# Side-chain swaps in a minibinder against a chagasin domain protein

The surface this binder covers is a patch of loops and neighbouring strands on a proteinase inhibitor I42 chagasin domain-containing protein from Silvanigrellales. The binder, 92 residues long, meets it mainly with several strands and a loop. Nothing here is measured: structures and binding outcomes alike are computed.

Target sequence: MKKLTALATLCLSAPFLLAGCTSSSRTYELPKQADYQGYEIIDGVDKDTVSIEADKGDKIAVVIRDISTTAYSYIEPRYSNSMVTYEGSSKCCTPSSLLMGASGNAVYKFSFLGKGKTTIKIIARHKGESTTANSLDSDKVFTINVEVD

Starting binder: GKYRRRYLRIKKENGEISVLLVLNKETGALSFNVSFWPKDRKKSPEIAINLLFPKFDKKELIKVVKEVLEKHEILKKDEEKIMEFVKEFANE

Predicted starting complex, target first:
Amino acid sequence: MKKLTALATLCLSAPFLLAGCTSSSRTYELPKQADYQGYEIIDGVDKDTVSIEADKGDKIAVVIRDISTTAYSYIEPRYSNSMVTYEGSSKCCTPSSLLMGASGNAVYKFSFLGKGKTTIKIIARHKGESTTANSLDSDKVFTINVEVD
Amino acid sequence: GKYRRRYLRIKKENGEISVLLVLNKETGALSFNVSFWPKDRKKSPEIAINLLFPKFDKKELIKVVKEVLEKHEILKKDEEKIMEFVKEFANE
Repeated sequence: MKKLTALATLCLSAPFLLAGCTSSSRTYELPKQADYQGYEIIDGVDKDTVSIEADKGDKIAVVIRDISTTAYSYIEPRYSNSMVTYEGSSKCCTPSSLLMGASGNAVYKFSFLGKGKTTIKIIARHKGESTTANSLDSDKVFTINVEVD
Repeated sequence: GKYRRRYLRIKKENGEISVLLVLNKETGALSFNVSFWPKDRKKSPEIAINLLFPKFDKKELIKVVKEVLEKHEILKKDEEKIMEFVKEFANE
């Protein structure tokens, strides 16, 4: 009885849970410019799309919500290899420890090789689905519209 | 593998409730995530609740999940479906 009660209490306190999004606004932080020197930081948190104008050789760091604890995950970004280089992703901006269960952000880095209009898509796909499928109705899509001069 | 994973997806008029259960079969640790994803296909959920149980206990899992669901109106409406899924997982 005491052993089971202690385990239950530890489970509740150990998770430090419940950052619900519906009852209050959540604040978030963008990464510091100093950590992404040479990049333009683009705030994509809680957005469906962003549009940017860039020059050839420019670099961007696009910030979106880290969803890795959910049933969805980001699959490989989709972009034109002739116009865009994908430079990788990282996690940042984890909220204070008082917001246990809350997620931070993900930062996606790109640079531009070619002139013209292009799109980059960052796709959240349900973890139970195949990553090889081209498009699924349940996919969540973040679109970066780029015009490279 | 080392992990047992199960997913539940509940389609709603205004979005989707998505549930993930993961059991580490080696340690007995369990995580439960429930999230609500708006209809407009945004890549971010409006609700995300993640529960981590260092050692899986069926009775405590059911109790805690039920309490959490009842605190959130959109989740509470589908509590019966979610709890059925949790109970099925716990009995595997």

At the outset, binder Y7 and R9 lie against the target stretch from H126 to E129. Binder E16, L20, N33 and W37 cover target T69 to Y72, while the loop carrying binder K43 and S44 reaches target D46 and K47. Each candidate is made from the working design, the best so far, and compared with it.

## R to Q at position 9

Binder R9, on the first strand, rests against target H126, forms a salt bridge with E129 and hydrogen bonds to S138. As a result of the swap to glutamine, predicted affinity falls sharply. The candidate has no reliable pose, so loss of the charge pair is only a likely explanation. R9 stays.

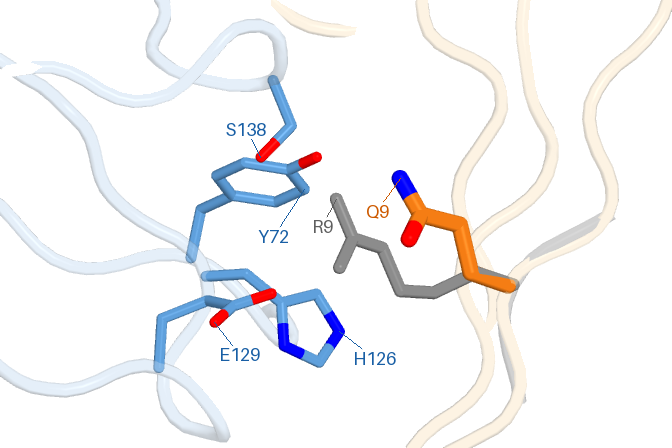
R to Q at position 9, laid onto the earlier pose, with the old side chain gray, the new one orange and target Y72, H126, E129 and S138 blue. Each close-up shows one of several predicted models, with close polar atoms joined by dashes; the text follows the consensus of the predictions, so the two can differ.

## R to H at position 9

Histidine replaces the same arginine beside target H126, E129 and S138. Predicted binding strength seems far lower than for the working design, which is kept. Again the binder cannot be placed with confidence. Both replacements are shorter than arginine and lack its dependable positive charge, suggesting that reach and charge matter here.

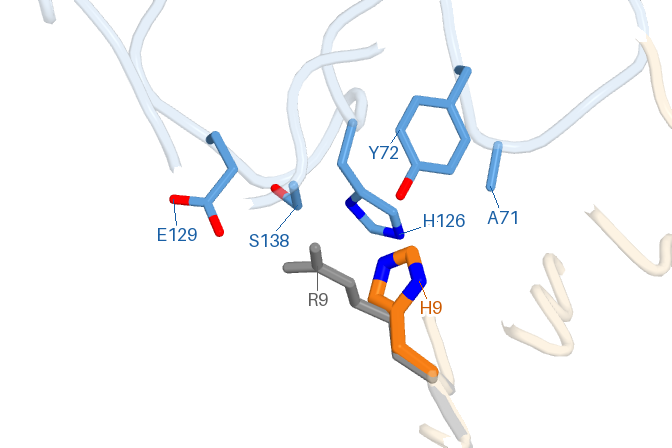
R to H at position 9, laid onto the earlier pose, with target A71, Y72, H126, E129 and S138.

## A to M at position 48

Binder A48, on the fourth strand, only grazes target A19, G20 and C21. With methionine, the candidate is predicted to bind more strongly and becomes the working design. The pose shifts: M48 settles against target T70, and binder N50 and L52 pick up target T69 and M100, respectively. The longer nonpolar side chain probably reaches a surface that alanine cannot.

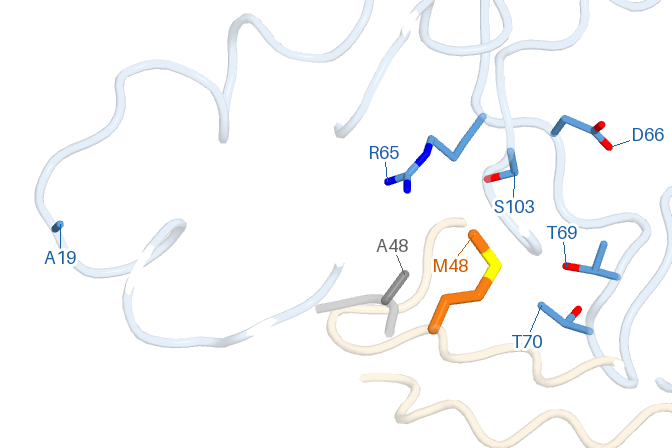
A to M at position 48, with target A19, R65, D66, T69, T70 and S103.

## E to L at position 16

Binder E16, on the second strand, lies against target Y72 and hydrogen bonds to it. With the swap to leucine, computed affinity drops steeply, so glutamate remains. No trustworthy pose emerges, but leucine's side chain cannot accept a hydrogen bond, which may account for the loss.

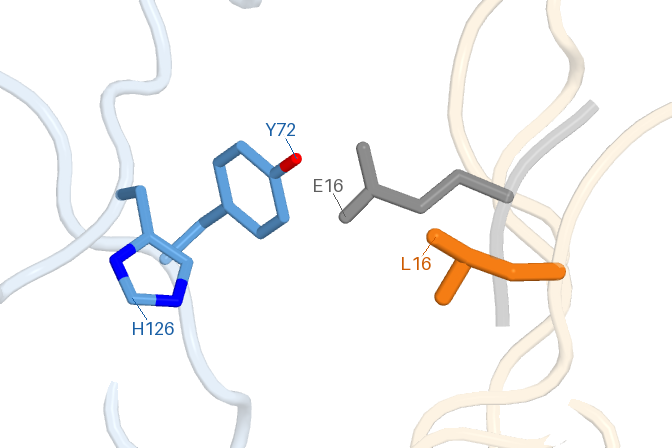
E to L at position 16, with target Y72 and H126.

## N to S at position 50

Binder N50 sits on the fourth strand against target T69. Modelled binding for the serine variant seems much weaker than for the working design, and the swap is dropped. S50 hardly reaches that threonine. In the shifted pose, binder M48 gains target R65, but binder N33 loses its hold on target T69 and T70. Asparagine's extra length may help seat this target loop.

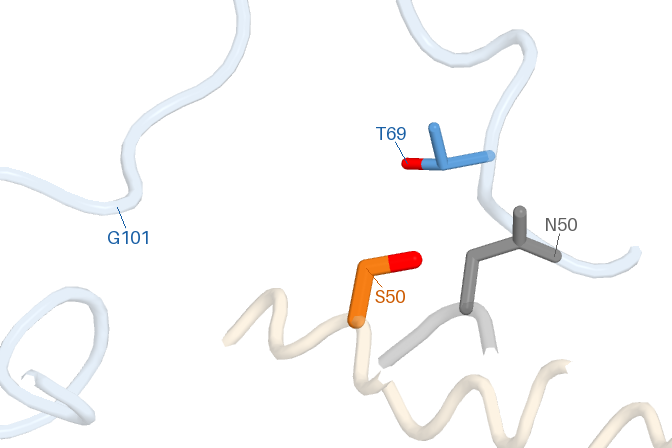
N to S at position 50, with target T69 and G101.

## K to S at position 43

In the binder loop, K43 hydrogen bonds to the backbone of target G44 and K47 and leans on I64, K140 and F142. The serine candidate is expected to bind more strongly than the working design and replaces it. S43 keeps the contacts with target K47 and F142 and bonds through its own backbone to target D48. As the binder resettles, its K42 gains a backbone hydrogen bond with target V141. A small polar residue plausibly lets the main chain approach more closely.

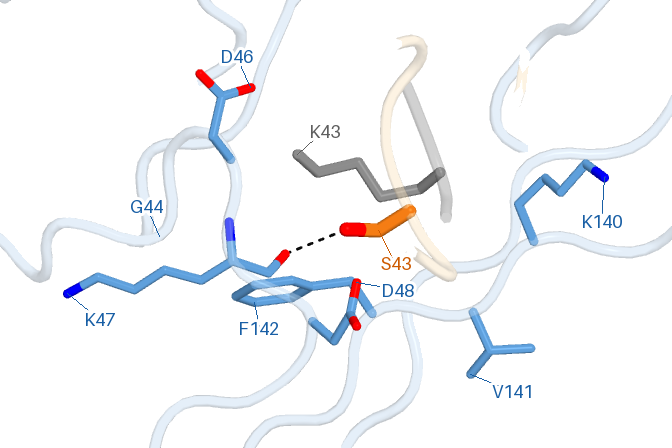
K to S at position 43, with target G44, D46, K47, D48, K140, V141 and F142.

## L to M at position 52

Binder L52, on the fourth strand, contacts target F16 and M100. After the swap to methionine, predicted affinity holds, and leucine stays. The pose moves and M52 only brushes target A8 and G101, so the earlier packing may contribute little.

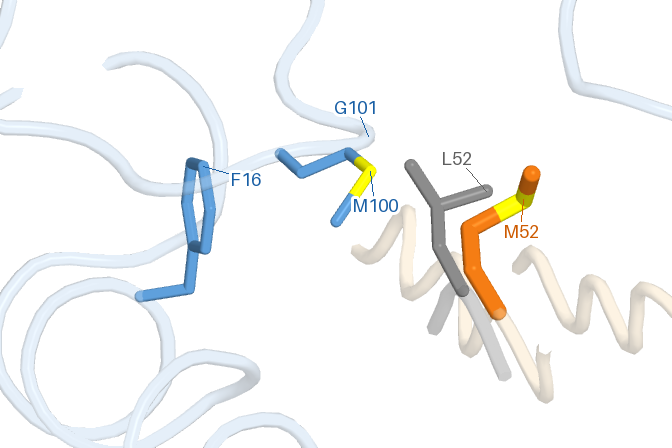
L to M at position 52, with target F16, M100 and G101.

## N to D at position 33

Binder N33, on the third strand, touches target T69 and T70 and hydrogen bonds to the T69 backbone. Computed binding strength for the aspartate variant seems level with the working design, which stands. In a shifted pose, D33 touches both threonines and bonds to the T69 side chain, perhaps trading one hydrogen bond for a comparable one.

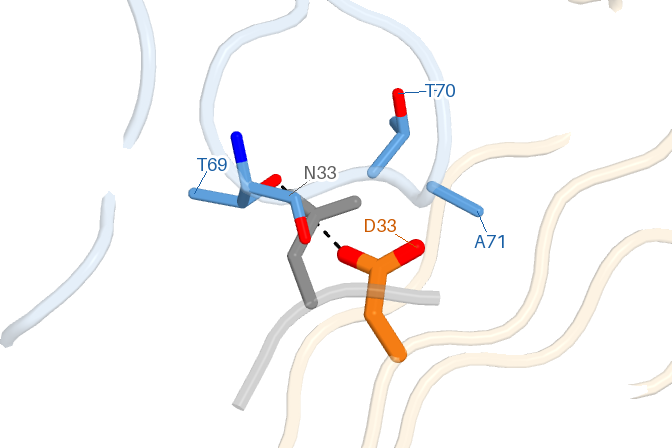
N to D at position 33, with target T69, T70 and A71.

## E to F at position 16

Phenylalanine replaces binder E16, the hydrogen-bond partner of target Y72. This candidate is predicted to bind far more weakly than the working design and is set aside. The ring lies against target Y72 and K140, but the hydrogen bond is gone. The binder also moves, its R9 losing target H126 and E129 and its K42 losing target V141. Together with the leucine result, this suggests that hydrophobic contact cannot replace glutamate's polar interaction.

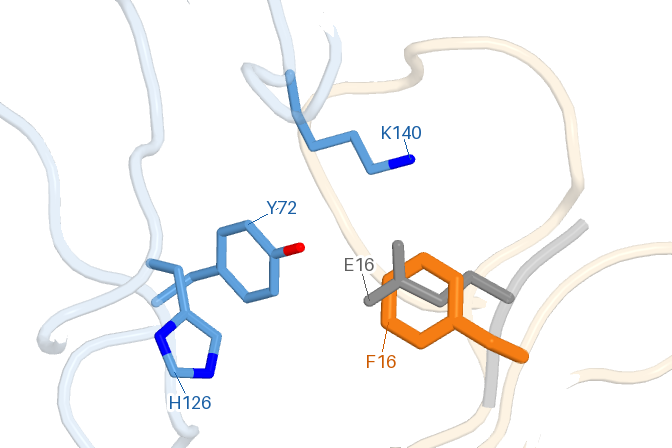
E to F at position 16, with target Y72, H126 and K140.

## L to A at position 20

Binder L20, on the second strand, rests on target A71. As a result of trimming it to alanine, modelled affinity decreases, so leucine is retained. A20 still touches the same residue, but the pose changes: binder P54 gains target L17, while binder N33 loses its bond to the target T69 backbone. Leucine's bulk may help set how the sheet sits.

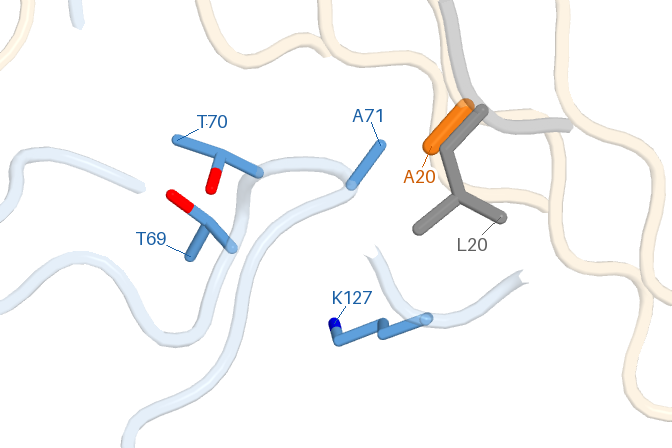
L to A at position 20, with target T69, T70, A71 and K127.

## K to A at position 63

Binder K63, on the first helix, has no consistent contact with the target. Predicted binding for the alanine variant seems level with the working design, which is unchanged. Alanine likewise finds no steady partner, as fits a peripheral position. Elsewhere, binder M48 gains target I67, while binder N33 and K42 lose their bonds to the backbone of target T69 and V141.

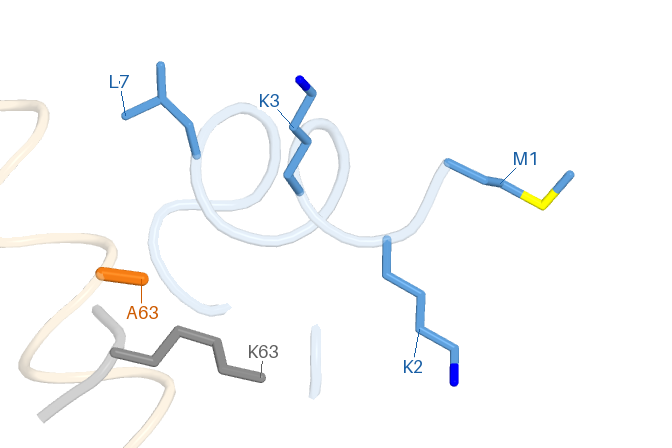
K to A at position 63, with target M1, K2, K3 and L7.

## E to T at position 46

Binder E46, on the fourth strand, just skims target S23. The threonine candidate is computed to bind about as strongly as the working design and is not carried forward. T46 makes no lasting contact. The pose shifts and binder R41 gains a salt bridge with target D46, without evident net benefit.

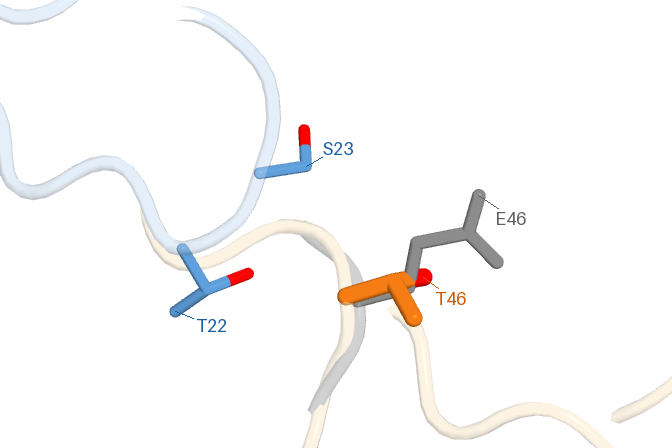
E to T at position 46, with target T22 and S23.

## Y to F at position 7 and I to V at position 49

Binder Y7, on the first strand, lies across target A71, H126, K127 and G128; binder I49, on the fourth, grazes target A19 to C21. With both swaps, expected affinity holds, and neither is kept. F7 covers the same residues, suggesting that the ring matters more than the hydroxyl. V49 has no stable contact, and in the altered pose binder N33 loses its bond to the target T69 backbone.

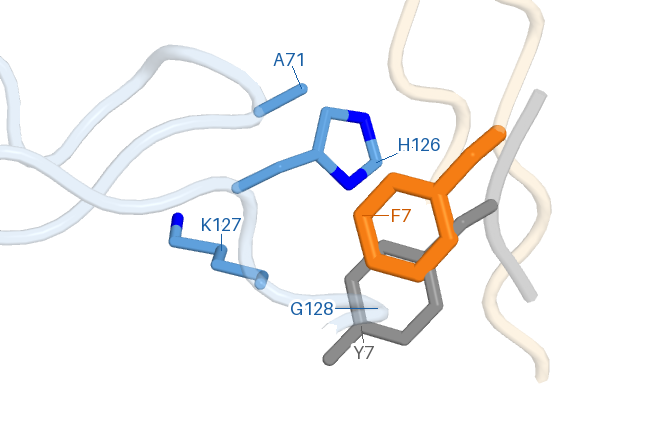
Y to F at position 7, with target A71, H126, K127 and G128.

## D to S at position 40 and K to P at position 42

In the binder loop, D40 lightly touches target D48. Binder K42 lies against that aspartate and uses its backbone to hydrogen bond with it and with target V141. Predicted binding strength for the double variant seems higher than for the working design, so both swaps are carried forward.

S40 only grazes target D48, and P42 grazes target D48 and K140. The gains appear next door as the pose shifts: binder R41 forms a salt bridge with target D46, and binder S43 meets target V141. Removing a negative charge near target aspartates may help, as may stiffening the loop with proline, but the two effects cannot be separated.

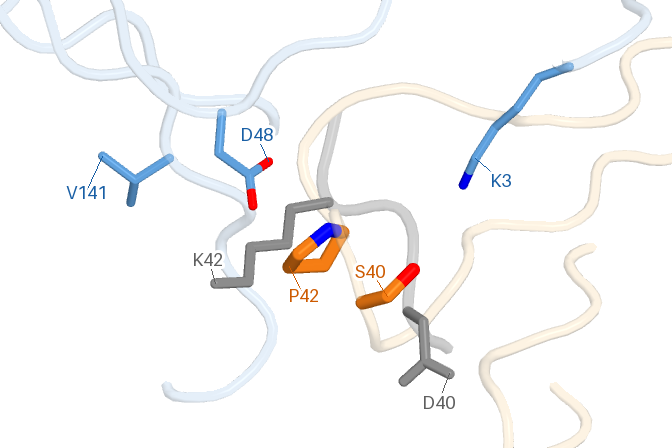
D to S at position 40 and K to P at position 42, with target K3, D48 and V141.

## L to F at position 52

Binder L52 now shares a backbone hydrogen bond with target L10. The phenylalanine candidate is predicted to bind about as strongly as the working design, so leucine remains. F52 lies against target M100 instead. In the new pose, binder N50 gains hydrogen bonds to target T69 and G101 while binder N33 loses its own to T69, changes that may offset each other.

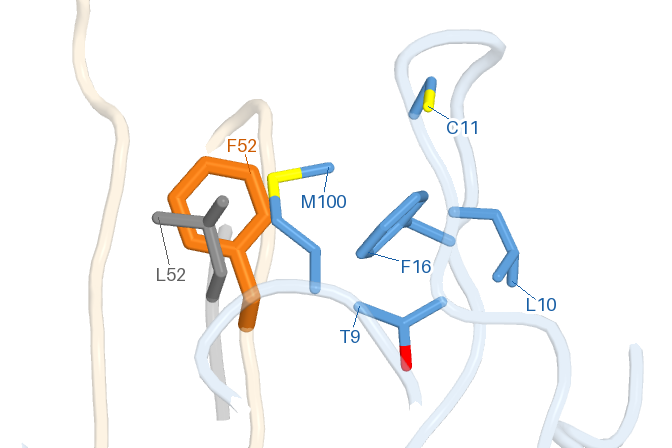
L to F at position 52, with target T9, L10, C11, F16 and M100.

## F to M at position 53

Binder F53, on the fourth strand, leans on target L12. After the swap to methionine, computed affinity holds, and the working design stands. M53 has no persistent contact, and as the pose shifts, hydrogen bonding to target T69 again passes from binder N33 to N50, which also bonds to target G101. The ring appears dispensable.

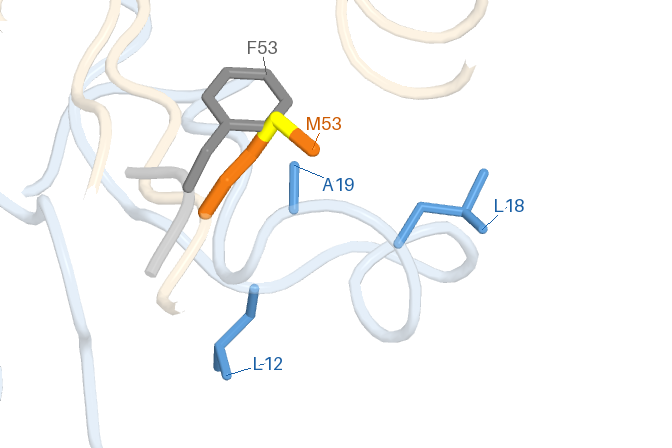
F to M at position 53, with target L12, L18 and A19.

## The final design and what the target wants

The best design overall carries A to M at position 48, K to S at position 43, D to S at position 40 and K to P at position 42. It is predicted to bind far more strongly than the start, with a confidently modelled interface.

Final binder: GKYRRRYLRIKKENGEISVLLVLNKETGALSFNVSFWPKSRPSSPEIMINLLFPKFDKKELIKVVKEVLEKHEILKKDEEKIMEFVKEFANE

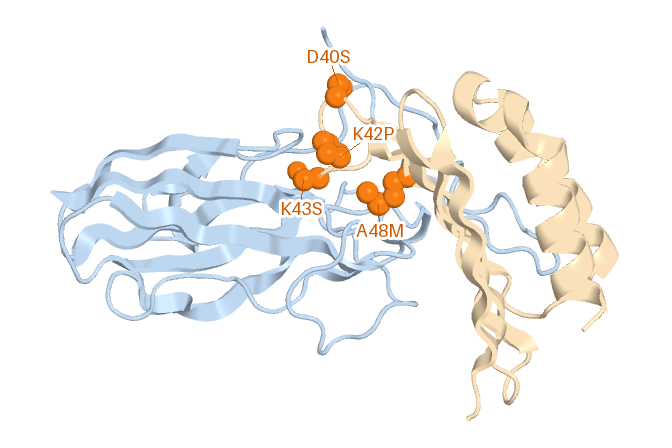
The whole final complex, with the target pale blue, the binder pale orange and side chains that differ from the start as orange spheres.

The predictions favor specific polar residues on the binder's strands: arginine at 9 to pair with target E129, glutamate at 16 for target Y72 and, in the final pose, a salt bridge with K140, and asparagine at 50 against target T69. Around these they favor nonpolar bulk, with leucine at 20 on target A71 and methionine at 48 on target T70. Either aromatic ring tried at 7 appears to serve. Binder W37 spans target I67, T70, Y72 and K140, although no swap tests it.

In the binder loop, the predictions favor a small polar serine at 43, along with serine at 40 and proline at 42 taken together. Binder positions 33, 46, 49, 52, 53 and 63 tolerate the swaps tried. The changes to avoid, on this computed evidence, are giving up the long positive side chain at 9, making 16 hydrophobic, and shortening 20 or 50.